How do you grip a surface where oily side chains sit among charged ones? That is the problem posed by this largely helical site on a DUF2384 domain-containing protein from Hyphomicrobiales. Isoleucine, leucine and phenylalanine share it with glutamate, arginine and lysine, so a binder has to cover the first group without leaving the second stripped of water and short of partners.

Target sequence: MKTLLNRLSIATGIGDNAPDEPGARVGYRLARMSKAARQRAEALRRIAIEDLGSSERADRWLSERVPFLGHRRPIDMMHTRKGTAAVEHTLFNMRHGIYS

Starting nanobody: QVQLVETGGGLVQPGGSLRLSCTASGFDSGLGPLTWYRQAPGKQRELVAVIQVTLNITNYTDSVRGRFTISRDNTKNMVYLQMNSLKPEDTAVYYCNVWHSDSWGQGTQVTVSS

Computed backbone of the complex, before any changes:
């Protein structure tokens, strides 16, 4: 029983308890980042708020699957430097009308 | 405050080359993307080139692709634009910027004429 449950947890990511509601998901992820990653992620969230017009719109975008990020949720990848840079560049491209 | 200083502009004949330099200070180094823009008389400022070193991305507007090369020295907070095969339509004031900075430098004039 334990081995089957462990295999299901590993294979499906069942151990990830991030909330579905965008603001709650963003808060949950930020709270679990290292200090350095959180500082970068919070700075980028402020940029998203400015670009998208509100914290609600920013958190929605950060929590939805984005095609240009391989259908990943931006907030789920912002714990790393490369992930944060990829999200930032996506916002840059959106601002400049670049979709490649 | 972010401060940007562009240098390296000048007068050059068609087909010539120039190398622009940008010193950026007053912000955390290593942030990207970093950009060059240009503004010709009577026109809107336009994106020319962008570099994001962390992602190994460079990109260019179509009119300069293959002629211009953007590069960065992260250890010195320097951004460069190598401009080859210059054309009269490249005549403009060139500006560098750190993305999301509201501050702009004076720019550097590039004039391409015979």
């Amino acid at each position: 029983m334990k081995t089957l449950l462990n295999r299901l947890s590993i294979a499906t990511g069942i151990g990830d308890n991030a909330p579905d509601e965008p603001g709650a998901r963003v808060g949950y992820r930020l709270a679990r980042m290292s200090k350095a990653a959180r500082q970068r992620a919070e700075a980028l969230r402020r940029i998203a708020i400015e670009d998208l017009g509100s914290s609600e719109r920013a958190d929605r975008w950060l929590s939805e699957r984005v095609p240009f990020l391989g259908h990943r949720r931006p907030i789920d990848m912002m714990h790393t430097r490369k992930g944060t840079a990829a999200v930032e560049h996506t916002l840059f491209n959106m601002r400049h009308g670049i979709y490649s | 405050q972010v401060q940007l200083v562009e240098t390296g502009g000048g007068l050059v004949q068609p087909g010539g080359s120039l190398r622009l330099s940008c010193t950026a200070s007053g912000f955390d180094s290593g942030l990207g993307p970093l950009t060059w823009y240009r503004q010709a008389p009577g026109k809107q400022r336009e994106l020319v080139a962008v570099i994001q070193v962390t992602l190994n991305i460079t990109n260019y507007t179509d009119s300069v692709r293959g002629r211009f090369t953007i590069s960065r020295d992260n250890t010195k907070n320097m951004v460069y634009l190598q401009m080859n095969s210059l054309k009269p339509e490249d005549t403009a004031v060139y500006y560098c910027n750190v993305w999301h900075s509201d501050s702009w430098g004076q720019g550097t004039q590039v004039t391409v004429s015979s």

Numbering runs sequentially along each chain, not by an antibody scheme. Every structure and outcome here is a model's view of the interface, computed rather than measured in a lab.

At the outset, the nanobody meets the target with its binding loops (CDR1, CDR2 and CDR3) and part of its framework. Each substitution is made in the nanobody, on the best design so far, and only improvements carry forward.

## Design 1: Trp99 to Val

Is Trp99 to Val an upgrade? Prediction: no, a downgrade.

In CDR3, Trp99 lies against the target's Ile47, Glu88, Leu91, Phe92 and Arg95. With valine, the model finds no convincing placement for the binder. A small branched side chain probably cannot span this patch, and tryptophan stays.

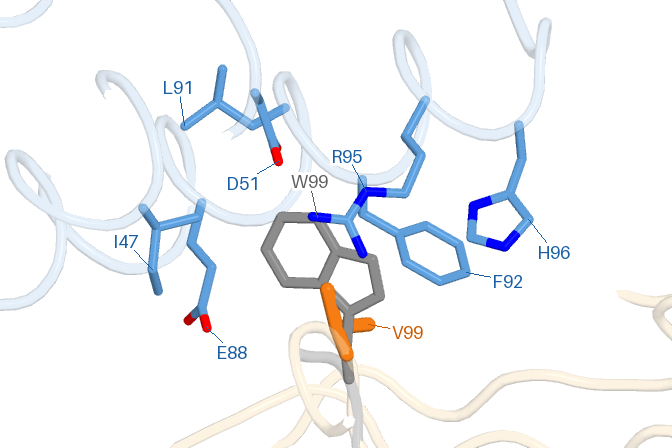
Trp99 (gray) to Val (orange), laid onto the earlier pose, with target residues in blue, including Ile47, Leu91 and Phe92. Dashes in these pictures mark polar contacts in a single prediction; the text goes by what most predictions agree on, which may be fewer bonds.

## Design 2: Ile57 to Thr

Is the Ile57 to Thr variant predicted to be the better binder? Prediction: no, worse.

Ile57 in CDR2 rests on the target's His89. Threonine keeps the branched shape but is smaller and more polar, which may weaken that contact. Its binding pose is uncertain.

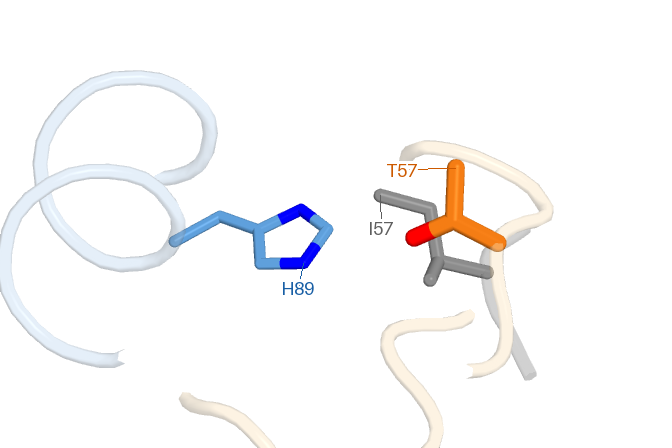
Ile57 to Thr beside the target's His89.

## Design 3: His100 to Ile

Would His100 to Ile compromise the binder's hold? Prediction: unlikely; the hold probably stays about the same.

His100 in CDR3 touches the target's Ile47 and hydrogen bonds to its Glu50, Asp51 and Arg95. Isoleucine keeps only the Ile47 contact, suggesting that those bonds add little, perhaps because water serves equally well. With no gain, histidine remains.

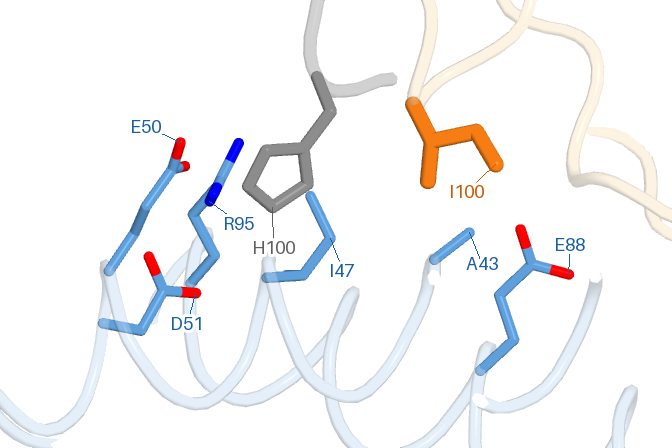
His100 to Ile near the target's Ile47, Glu50, Asp51 and Arg95.

## Design 4: Leu55 to Phe

Is Leu55 to Phe an upgrade? Prediction: no, a step down.

Leu55 in CDR2 nestles against the target's Ala85, Ala86 and His89. Phenylalanine is also hydrophobic, but the variant cannot be placed reliably. Its rigid ring may fit this stretch of helix poorly.

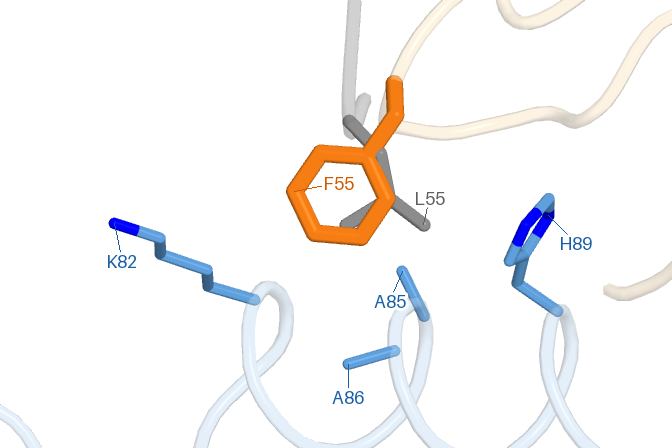
Leu55 to Phe against the target's Ala85, Ala86 and His89.

## Design 5: Leu55 to Trp

Does Leu55 to Trp make the better binder? Prediction: no, a worse one.

Tryptophan brings a still larger ring to the same target alanines, and again no dependable pose emerges. Alanines let a partner approach closely, so extra bulk could push the surrounding contacts apart.

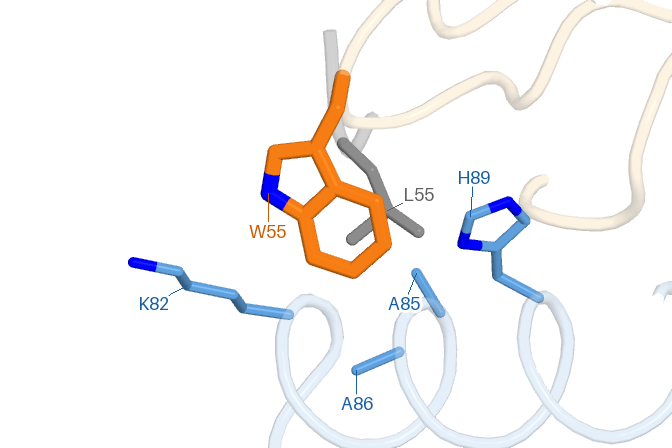
Leu55 to Trp with the target's Lys82, Ala85, Ala86 and His89.

## Design 6: Thr54 to His

Would Thr54 to His loosen the hold on the target? Prediction: yes, it likely would.

Thr54 in CDR2 sits against the target's Lys82 and Ala85. Histidine may be too large for the space, although without a trustworthy pose that remains a guess.

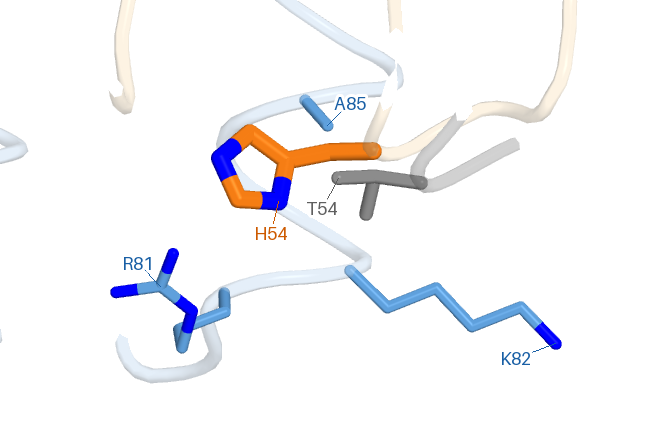
Thr54 to His near the target's Arg81, Lys82 and Ala85.

## Design 7: Ile57 to Arg

Is Ile57 to Arg an upgrade? Prediction: no, a downgrade.

A long, charged side chain replaces the isoleucine on the target's His89, and the model loses confidence in the complex. Together with threonine's result, this suggests that the histidine ring prefers a nonpolar neighbor. The starting nanobody is still the best design so far.

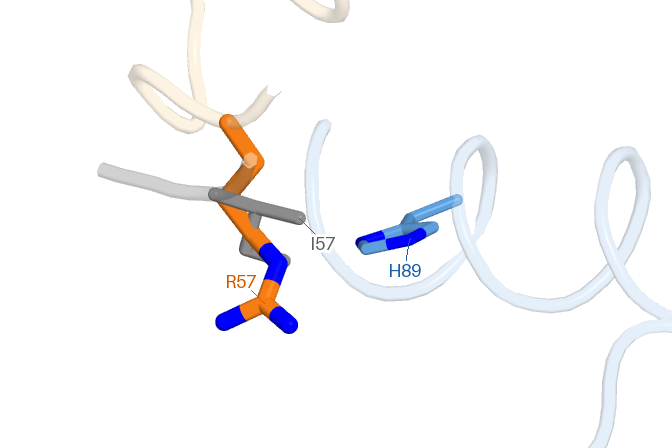
Ile57 to Arg beside the target's His89.

## Design 8: Leu55 to Ile and Trp99 to Phe

Is the variant with Leu55 to Ile and Trp99 to Phe the better binder? Prediction: yes, better.

Ile55 keeps leucine's contacts with the target's Ala85, Ala86 and His89. Phe99 covers the same residues as tryptophan and adds a backbone hydrogen bond to the target's Arg95. Both substitutions adjust shape while staying hydrophobic, and this comparison cannot divide the credit. Both carry forward.

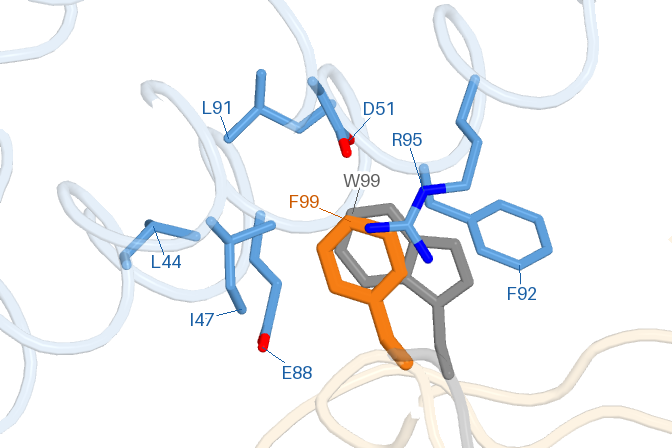
Trp99 to Phe among the target's Ile47, Leu91, Phe92 and Arg95.

## Design 9: Ile55 to Glu and His100 to Arg

Would Ile55 to Glu with His100 to Arg compromise the hold? Prediction: yes, and severely.

Beforehand, Ile55 covers the target's alanines, while His100 touches its Ile47 and now hydrogen bonds to its Glu88. Afterward, there is no credible pose. Burying glutamate against alanines could be costly, as could bringing arginine near the target's Arg95, but neither can be blamed alone.

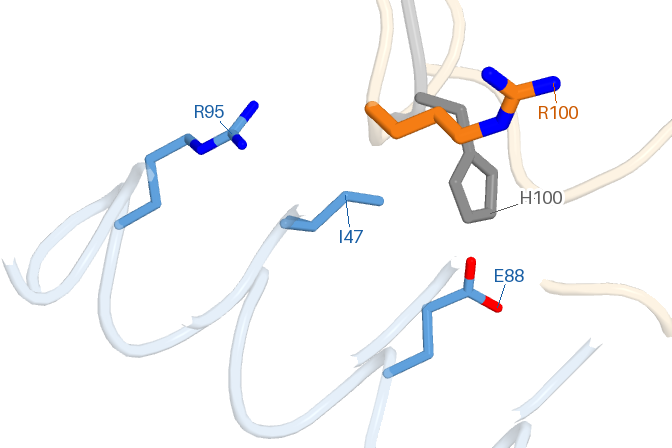
His100 to Arg, laid onto the earlier pose, with the target's Ile47, Glu88 and Arg95.

## Design 10: Pro33 to Met

Is Pro33 to Met an upgrade? Prediction: yes, an upgrade.

Pro33 in CDR1 contacts the target's Glu88 and Phe92. The longer, more flexible methionine keeps both and also reaches the target's His89. This fuller packing seems to outweigh the loss of the backbone hydrogen bond between the binder's Phe99 and the target's Arg95. Met33 is kept.

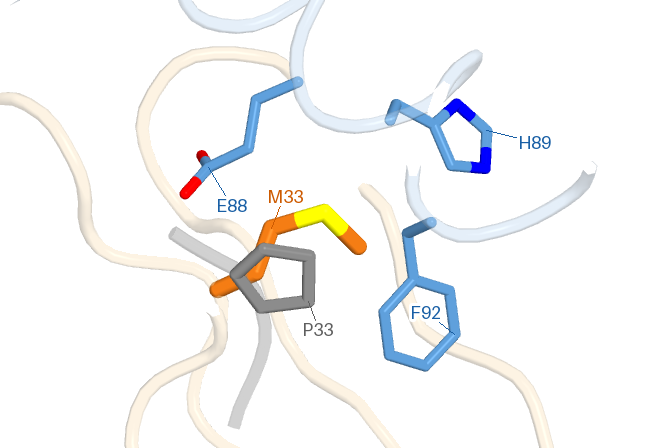
Pro33 to Met against the target's Glu88, His89 and Phe92.

## Design 11: Gly32 to Ser

Is the Gly32 to Ser variant the better binder here? Prediction: no, comparable.

Gly32 in CDR1 only grazes the target's Glu88, and serine does likewise. The added hydroxyl apparently finds nothing useful to do, so glycine stays.

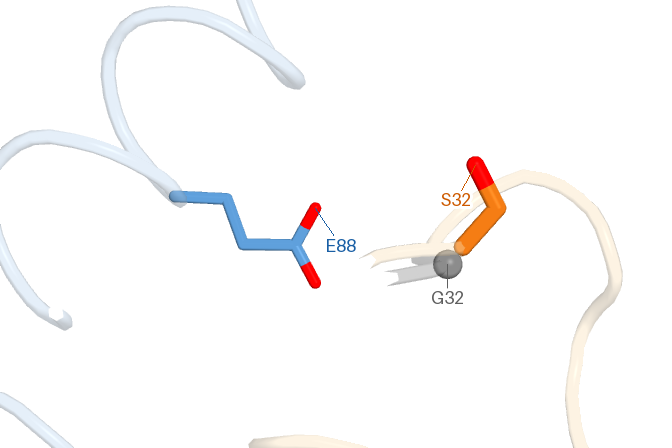
Gly32 to Ser near the target's Glu88.

## Design 12: His100 to Gly

Would His100 to Gly weaken the binder's grip? Prediction: unlikely; the grip would probably tighten.

By now His100 merely leans on the target's Ile47, and glycine just brushes that residue and Arg95. The gains appear in CDR1, where Leu31 meets the target's Ala43 and Gly32 forms a backbone hydrogen bond to its Glu88. Removing a side chain may let the nanobody settle more snugly. Gly100 carries forward.

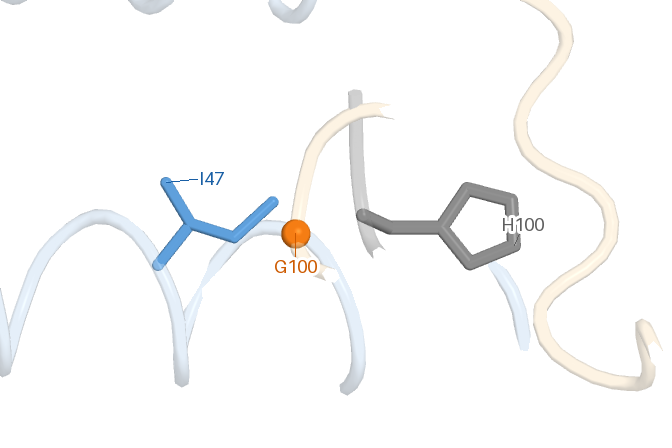
His100 to Gly beside the target's Ile47.

## Design 13: Gly32 to Ser, with Gly100 in place

Is Gly32 to Ser an upgrade in this new setting? Prediction: no, a downgrade.

Gly32 now has a backbone hydrogen bond to lose. Serine only skims the target's Glu88, and the binder's Leu31 loses contact with the target's Leu44 and Glu88. A previously neutral substitution probably hurts because the loop now relies on glycine's small size or backbone freedom.

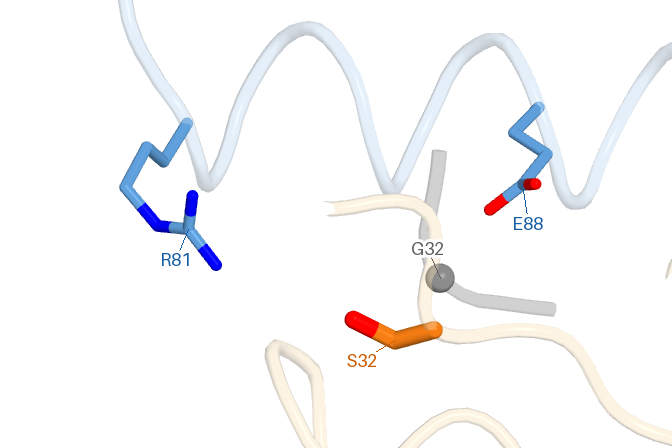
Gly32 to Ser with the target's Arg81 and Glu88.

## Design 14: Gly32 to Leu

Does Gly32 to Leu give the better binder? Prediction: no, a worse one.

Leucine also trades the backbone bond to the target's Glu88 for a glancing touch. Since both a polar and a nonpolar replacement lose it, the trouble may be having a side chain at all.

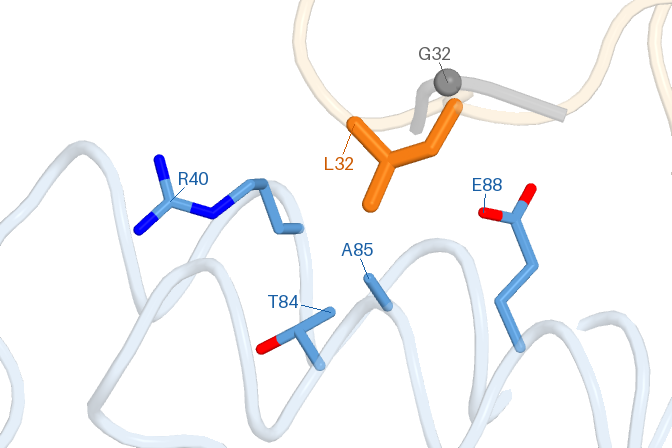
Gly32 to Leu near the target's Arg40, Thr84, Ala85 and Glu88.

## Design 15: Ile55 to Tyr and Phe99 to Met

Would Ile55 to Tyr with Phe99 to Met compromise the hold? Prediction: yes, by a wide margin.

Ile55 lies on the target's Ala85 and His89, and Phe99 on its patch around Leu91 and Phe92. Replacing both leaves the pose unresolved. Tyrosine recalls the unfavorable rings at position 55, while methionine removes a flat aromatic face at 99. Either or both could be responsible.

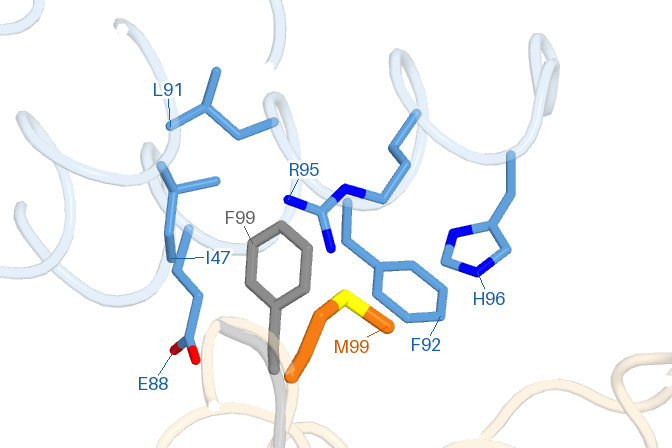
Phe99 to Met, laid onto the earlier pose, among the target's Ile47, Leu91 and Phe92.

## Design 16: Phe99 to Trp

Is Phe99 to Trp an upgrade? Prediction: no, a step backward.

Tryptophan retains most of phenylalanine's partners but exchanges the target's Arg95 for His96. The binder's Gln52 gains contact with the target's Ala85, while framework Tyr37 loses its hydrogen bond to that same His96. The larger ring may disturb this edge of the interface. Tested alone in this background, phenylalanine is preferred and stays.

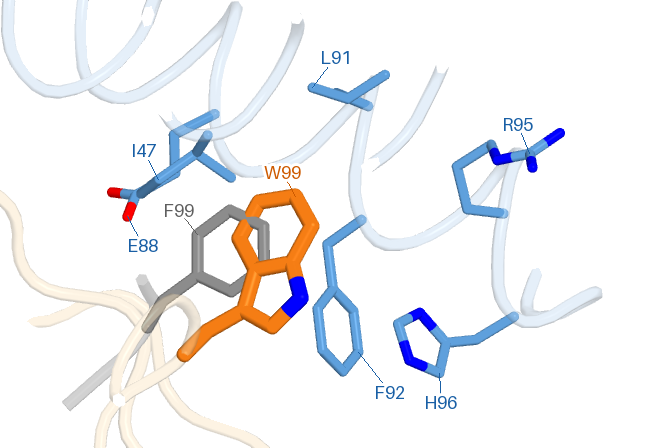
Phe99 to Trp with the target's Ile47, Phe92, Arg95 and His96.

## Design 17: Leu34 to Arg

Is the Leu34 to Arg variant the better binder? Prediction: yes, better.

Neither side chain at this CDR1 position makes consistent contact with the target. Over in CDR2, Gln52 picks up the target's Ala85, and Ile55 exchanges the target's His89 for Lys82. The effect may be indirect, and the contacts do not really explain it. Arg34 is kept.

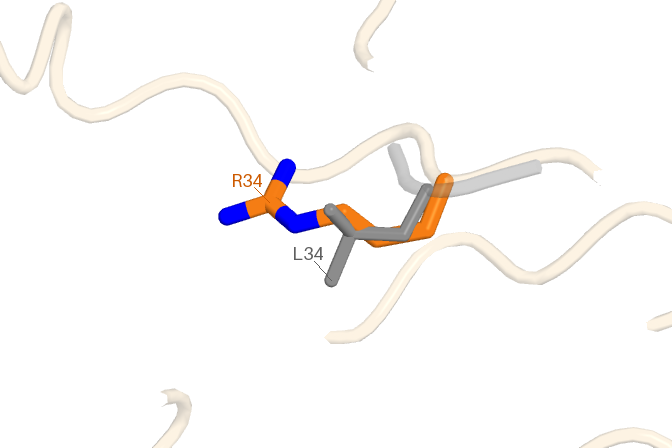
Leu34 to Arg, with no target residue close enough to be drawn.

## Design 18: Leu31 to Arg

Would Leu31 to Arg compromise the binder's hold? Prediction: yes, greatly.

Leu31 in CDR1 tucks among the target's Arg40, Ala43, Leu44 and Glu88. With arginine, the model cannot settle on a complex. Although the glutamate offers an opposite charge, a cation probably suffers in a partly oily niche beside another arginine. Leucine stays.

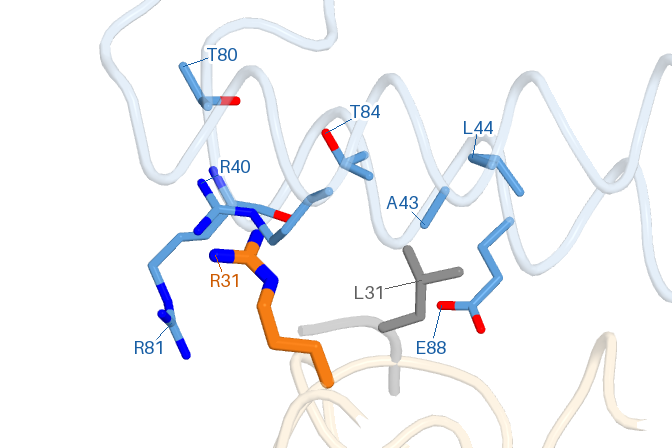
Leu31 to Arg, laid onto the earlier pose, among the target's Arg40, Ala43, Leu44 and Glu88.

## What this target wants

The best design overall is Design 17, which combines Pro33 to Met, Leu34 to Arg, Leu55 to Ile, Trp99 to Phe and His100 to Gly. It is predicted to be a far better binder than the starting nanobody, with a confidently modelled interface.

Final sequence: QVQLVETGGGLVQPGGSLRLSCTASGFDSGLGMRTWYRQAPGKQRELVAVIQVTINITNYTDSVRGRFTISRDNTKNMVYLQMNSLKPEDTAVYYCNVFGSDSWGQGTQVTVSS

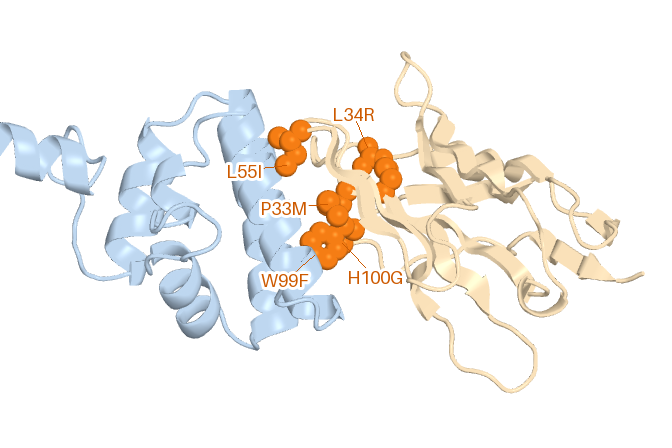
The whole final complex, with the target in pale blue, the binder in pale orange and side chains that differ from the start as orange spheres.

The predictions favor a hydrophobic center built around the target's Ile47, Leu91 and Phe92. Binder position 99 covers it best with phenylalanine, among the residues tried. The binder's Met33, Thr35, Leu47 and Val50 gather around the target's Phe92, with methionine also reaching its His89. On the flanks, the predictions favor aliphatic side chains: leucine at binder position 31, and isoleucine at 55 and 57, with compact threonine at 54.

Polar contacts frame this center. The target's Glu88 takes hydrogen bonds from the binder's Gln52 and the backbone of Gly32 and Met33, while the binder's Tyr37 bonds to the target's His96. Glycine is favored at binder positions 32 and 100, probably because it allows a close approach. Arginine is favored at 34 for reasons that remain unclear.

The predictions argue against bulky rings at binder positions 54 and 55, polar replacements at 57, a small side chain at 99 and a positive charge at 31. They also favor leaving Gly32 alone once its backbone has engaged the target.